The target was a DUF192 domain-containing protein from Alphaproteobacteria, possibly represented here by a single domain. Its binding site consisted of a short helical patch and neighbouring loops that presented aromatic side chains and exposed backbone. All structures and binding outcomes below were computed, and none was measured.

Target sequence: MALVACSPNGSAAQDTAPAPAAETGPALSEAGLQLTDVTVVSGDERHTFTTELALTNAEQARGMMFRTEMGDDEGMLFPSYQPQARSFWMKNTPLPLDIIFIGPGNRITNIEAGVPYSTDSVFSDGPAVAVFEIRGGLSEELGIKPGDMVEWELPE

Starting sequence of the 67-residue minibinder: DEEEFDALFMELQDTFAEAMSEAPDEKLDAVKTANKKMAKIYAKADSAEAKQRTVNKFRKIAAKILQ

A model of the two together, with the target as the first chain:
Amino acid sequence: MALVACSPNGSAAQDTAPAPAAETGPALSEAGLQLTDVTVVSGDERHTFTTELALTNAEQARGMMFRTEMGDDEGMLFPSYQPQARSFWMKNTPLPLDIIFIGPGNRITNIEAGVPYSTDSVFSDGPAVAVFEIRGGLSEELGIKPGDMVEWELPE
Amino acid sequence: DEEEFDALFMELQDTFAEAMSEAPDEKLDAVKTANKKMAKIYAKADSAEAKQRTVNKFRKIAAKILQ
């Protein structure tokens, strides 16, 4: 079982986050998704991204749909509950994306270009444990490549 | 109910991803063609009924190709 990037409807503007003091309680994005840091280790370099977690099937089907901005230190992570082949597309997705498939052992297996609005699927190379999306072109700019380690923590 | 159908379609897309990784060489083109056709038809579906028909149809197609 696997995932596609992106479905519609990211209008969950629930403003329940009070505390600035970076302690307990989940940090949430403006879309209401939980945040975590994802770090890609590429040679001697570490690249850390403030990353929205798409945890439920609905969140994963929506993905980056209708998003018009993404900073160079931001991303979205799509964890799998078990290793499985994944299929992603760019339906309703205006931002160009690098779609990074992460295999068992937390190493990148392949990186595919997400062409805005394309309904042509891209696929993981074998089972994926997570898929990570960042701004299109950024992986090449930073030297992120297949074989690199990816580290993250899931909230409880 | 559009989110519910999109989630079901997501599961179907993953079924095709598994099929592509497991298909013998002689069936691979059929799986790729079915997947591309499925995505185009679903992307154009503008009603719950059309979306459901597409999901049901292509689940059967995937199973048949790989039997």

In the starting model, the binder's first helix ran across the site. Binder A7 and M10 lay against target N57, with M10 also reaching Q60 and A61. Binder D14 and E18 hydrogen-bonded to the backbone of target S87 and A85, respectively, while binder A17 and M20 rested on target F123. Target W89 was surrounded by binder F9 and Q13 and, from the second helix, A39 and Y42. This design served as the first lead, and all mutations refer to the binder.

The candidate carrying A7V+Q13R was predicted to outperform the starting design by a wide margin. V7 kept the contact with target N57. R13 lay against target W89, as glutamine had, and added a hydrogen bond to the backbone of target S87. Elsewhere, binder N35 gained a hydrogen bond to target S121, and binder A43 met W89. Arginine can cover an aromatic ring while donating hydrogen bonds, which may have helped, although neither mutation was tested alone. The candidate became the current lead.

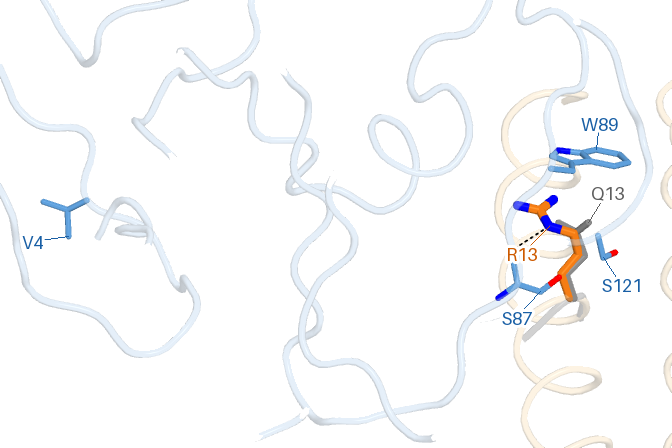
Q13R near target V4, S87, W89 and S121, with the old side chain in gray, the new one in orange and target residues in blue. In every panel, a dashed line is a polar contact in that particular model; the text follows the consensus of the predictions, so the two can differ.

With E18R, the predicted affinity for the target rose. The first-helix glutamate had rested on target A85 and hydrogen-bonded to its backbone, whereas arginine only grazed it. The contacts therefore did not explain the gain. E18R was carried forward into the current lead.

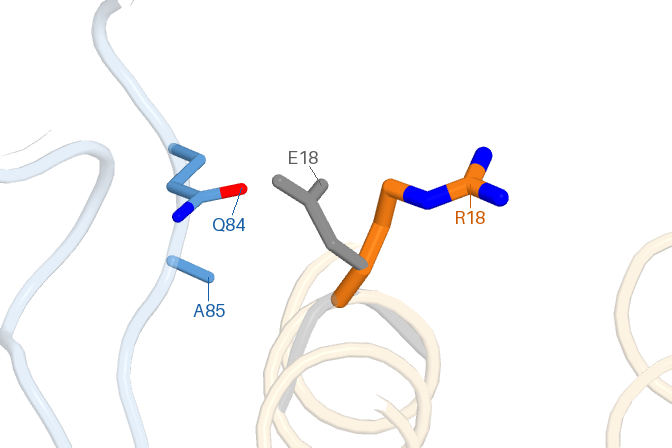
E18R beside target Q84 and A85.

The effect of M10F+E11R+R13F was to reduce predicted binding sharply. The binder shifted on the target. F10 kept target N57 but exchanged Q60 and A61 for A2, and R11 made no stable contact. F13 touched target L3, S87 and W89 but could not hydrogen-bond through its side chain. Binder D14 also lost its bond to S87, and binder A17 left target F123. New contacts from binder M20, K32 and N35 evidently did not compensate, and the candidate was discarded.

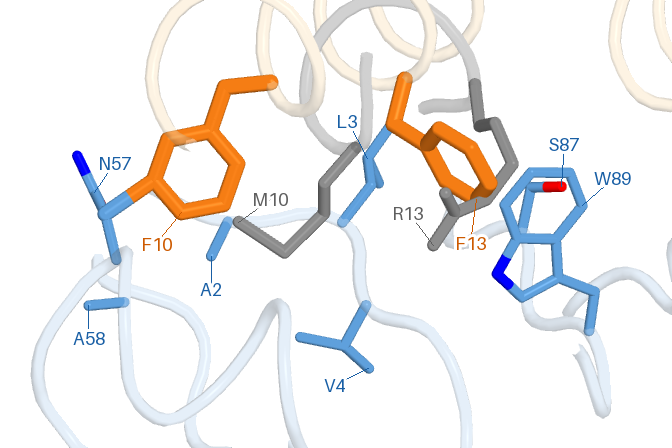
M10F and R13F with target A2, L3, V4, N57, A58, S87 and W89.

For R13V+A17D+A43W, the predicted outcome was a large loss of affinity. No reliable binding arrangement emerged, so new contacts could not be assigned. In the current lead, binder A17 sat against target A85, R86, S87 and F123, where an aspartate might have been crowded and deprived of water. Valine also removed the hydrogen-bonding group of R13, and tryptophan added bulk where A43 met target W89 and T119. Any of these could have contributed, and none was kept.

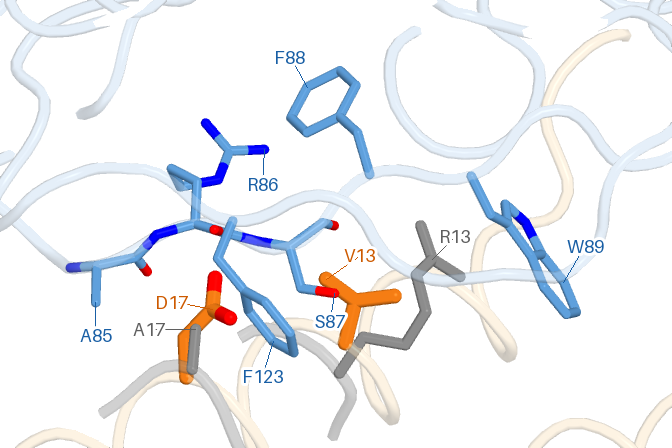
A17D and R13V laid onto the earlier design's pose, with target A85, R86, S87, F88, W89 and F123.

The result for D14N+S21Q was that predicted binding held roughly steady. In the current lead, binder D14 formed a salt bridge with target R86 in addition to its bond to the S87 backbone. Asparagine gave up the salt bridge but preserved that bond and the packing on R86. Further along the first helix, Q21 reached the backbone of target S124 and G126, where serine had made no lasting contact. The two effects may have been small or may have cancelled, and the lead was unchanged.

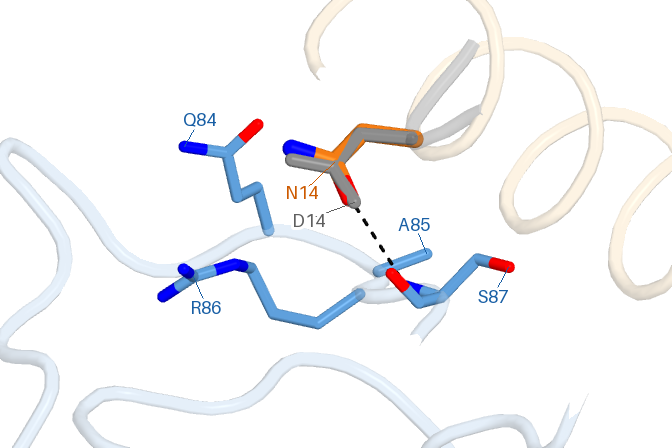
D14N with target Q84, A85, R86 and S87.

Against the D14Y candidate, the current lead was predicted to remain the better binder. Tyrosine lay against target R86 and S87 and hydrogen-bonded to R86, but both the salt bridge and the bond to the S87 backbone were gone. Added aromatic surface was apparently a poor substitute for a short polar group placed against the loop. The mutation was dropped.

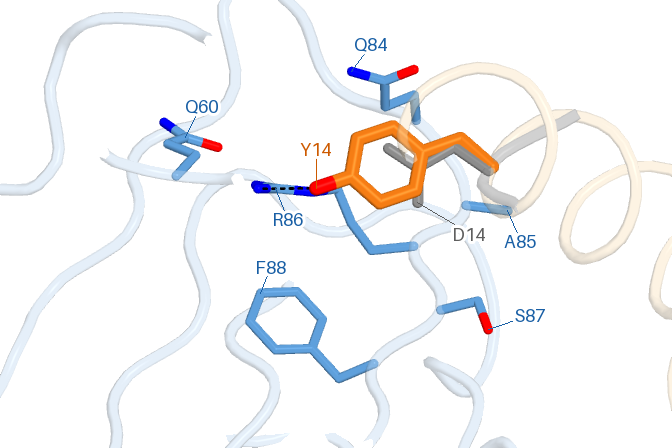
D14Y with target Q60, Q84, A85, R86, S87 and F88.

With S21Q+N35D, the computed affinity stayed about where it was. Q21 again hydrogen-bonded to the backbone of target S124 and G126. On the second helix, D35 kept the bond that asparagine had made to target S121. The extra bonds brought no evident benefit, perhaps because such groups are already well satisfied by water in the unbound proteins. The current lead was retained.

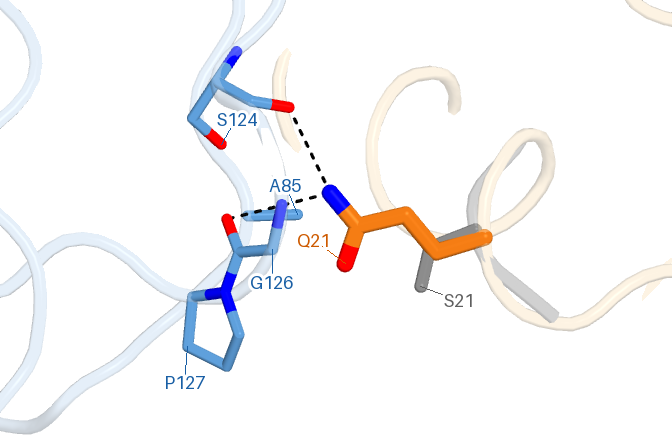
S21Q with target A85, S124, G126 and P127.

What F9M did was leave predicted binding essentially as it was. Methionine replaced phenylalanine against target W89, suggesting that this contact did not require an aromatic ring. Binder E2 and D6 gained salt bridges to target K91, and binder E3 met target A58. However, binder A39 and A43 lost touch with W89, and A43 also with target T119. Contacts seemed to have been traded between the two helices, and F9M was not adopted.

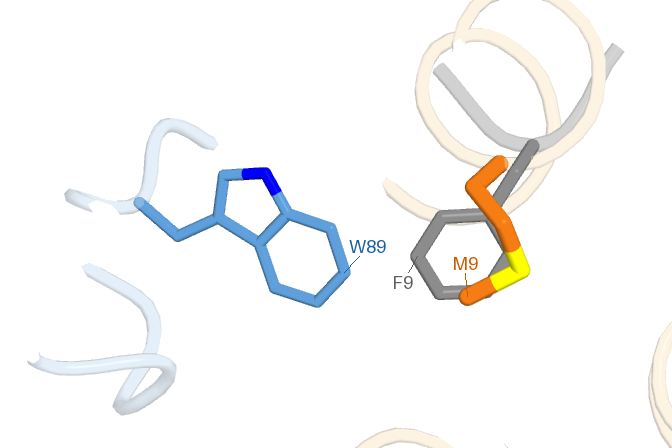
F9M beside target W89.

For A17Q+N35H, the prediction was a severe loss of affinity. The complex could not be modelled with confidence. Glutamine, although uncharged, was probably too large for the space that alanine filled against the target's A85–S87 loop and F123. Histidine may also have disturbed the bond from binder position 35 to target S121. The candidate was set aside.

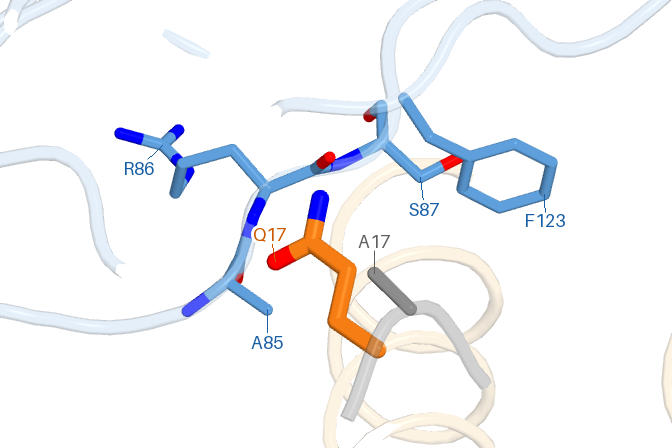
A17Q laid onto the earlier design's pose, with target A85, R86, S87 and F123.

The finding for E11P+A17E+M20I was that predicted binding deteriorated greatly. Again there was no dependable pose. Binder E11 had scarcely touched target N57, but proline in its place could have distorted the first helix. Glutamate brought bulk and charge to position 17, and branched isoleucine replaced the flexible methionine on target F123. These effects could not be separated, and the current lead stood.

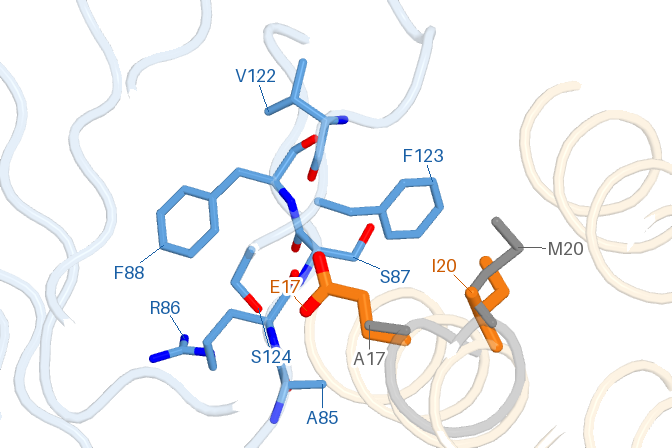
A17E and M20I laid onto the earlier design's pose, with target A85, R86, S87, F88, V122, F123 and S124.

The E11L+A17Y+A39L candidate was predicted to bind far less well than the current lead. Its placement on the target was uncertain. Besides altering the peripheral E11, it enlarged two binder alanines, one facing target F123 and the other W89. Acidic, amide and aromatic replacements of A17 had now all accompanied large predicted losses, pointing to limited room there, although each had come with other mutations. This candidate was also rejected.

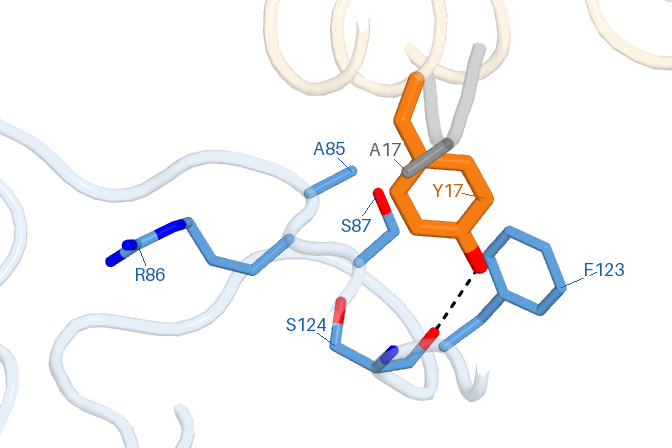
A17Y with target A85, R86, S87, F123 and S124.

With M10Y+D14M+M20Y, the modelled affinity fell steeply. No trustworthy complex was obtained. Rigid rings replaced the methionines that had fitted against the target's helical patch and F123, while M14 lacked the polar group that had engaged target R86 and S87. The mutations thus plausibly disrupted three points along the first helix, and none was retained.

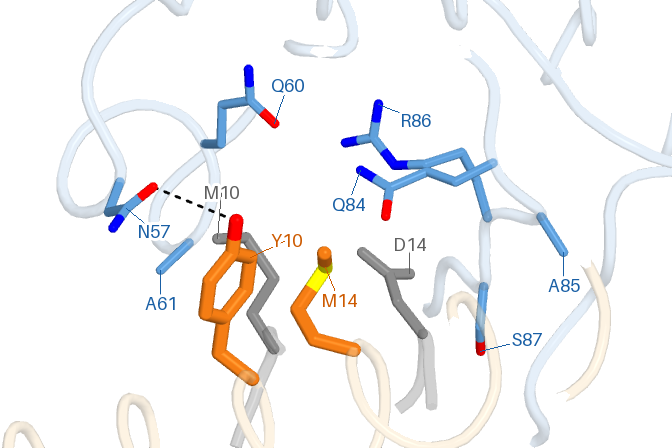
M10Y and D14M with target N57, Q60, A61, Q84, A85, R86 and S87.

The net effect of R13K+D14N+R18L was to leave predicted binding about the same. K13 touched target S87 but lost arginine's backbone hydrogen bond and its contact with W89. N14 again held the S87 backbone, and L18, like arginine, only brushed target A85. Neither the R13 hydrogen bond nor the D14 salt bridge therefore appeared indispensable in this combination. The current lead was kept.

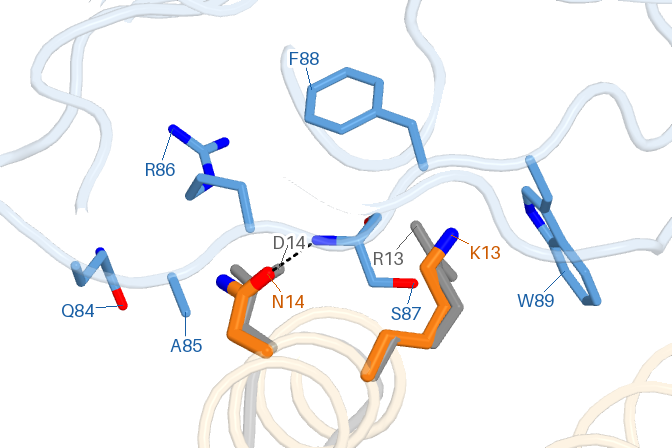
D14N and R13K with target Q84, A85, R86, S87, F88 and W89.

For E3F+D14S, the computed outcome was a large drop in affinity. The model offered no credible binding mode. Binder E3 had made only marginal contact with target A58, whereas D14 had been central to the interface. Shortening D14 was thus the likelier cause, although this pair alone could not establish it. Neither mutation was carried forward.

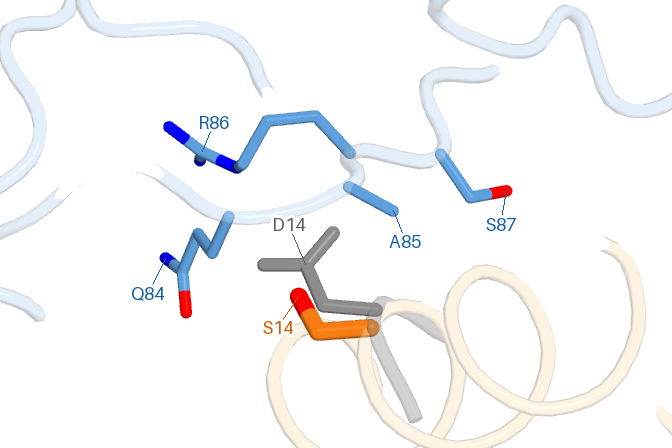
D14S laid onto the earlier design's pose, with target Q84, A85, R86 and S87.

The result for D14S alone was that predicted binding worsened sharply. Serine only skimmed target Q84 and A85, losing the interactions with R86 and the S87 backbone, and binder R13 lost its own bond to S87. This mutation was therefore sufficient for a large predicted loss. Taken with the asparagine and tyrosine variants, it suggested that reaching the S87 backbone mattered more than charge. D14 was retained.

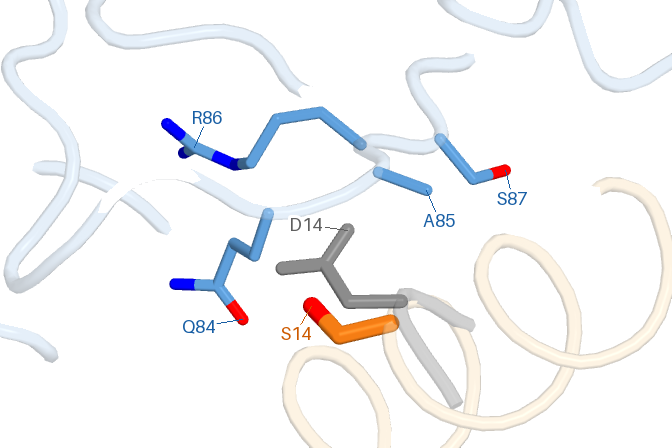
D14S with target Q84, A85, R86 and S87.

The S21Q+N35D+A39N candidate was predicted to outperform the current lead. Q21 bonded to the backbone of target S124 and G126, and D35 to target S121, as before. On the second helix, N39 kept alanine's contact with target W89, added packing on T119, and hydrogen-bonded to the T119 backbone and to S121. Because S21Q+N35D had made little difference, the gain could be attributed to A39N, at least in their presence. Its compact amide apparently suited the polar loop beside W89. All three mutations were carried forward.

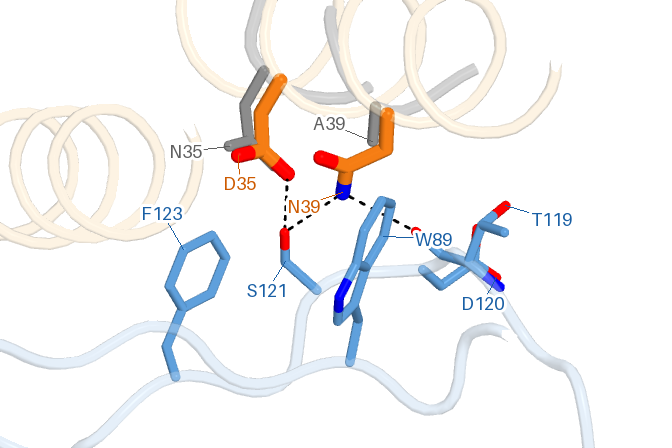
A39N and N35D with target W89, T119, D120, S121 and F123.

This last candidate, carrying A7V+Q13R+E18R+S21Q+N35D+A39N, was the best overall. It had a confidently modelled interface and was predicted to bind far better than the starting design.

Final sequence: DEEEFDVLFMELRDTFARAMQEAPDEKLDAVKTADKKMNKIYAKADSAEAKQRTVNKFRKIAAKILQ

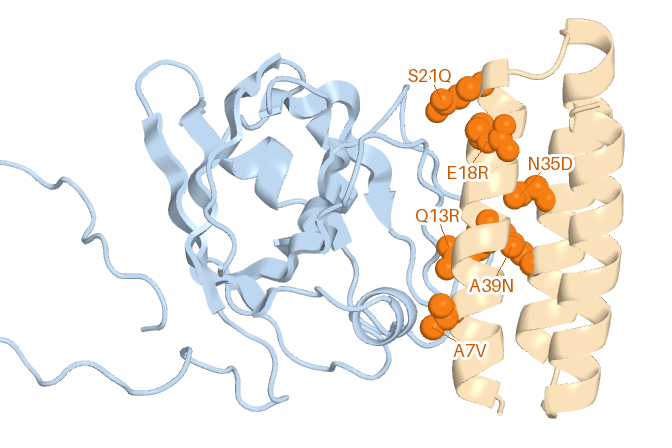
The whole final complex, with the target in pale blue, the binder in pale orange and side chains that differ from the start as orange spheres.

Overall, the predictions favored a helix held closely against the target's A85–W89 loop. Binder position 14 was best served by aspartate, or by asparagine in the combinations tried, bonded to the S87 backbone. Alanine was favored at position 17, and methionines at 10 and 20 covered the helical patch and F123. Target W89 was well accommodated by phenylalanine or methionine at binder position 9 and arginine at 13, the latter having entered together with valine at 7. On the second helix, the predictions favored asparagine at 39 and either asparagine or aspartate at 35 to engage the target's T119–S121 loop. Arginine was preferred to glutamate at 18 for unclear reasons, while glutamine at 21 added bonds without a clear gain. The predictions argued against serine or tyrosine at 14 and, on evidence from combined mutations only, against enlarging A17 or placing aromatic rings at 10, 13 or 20.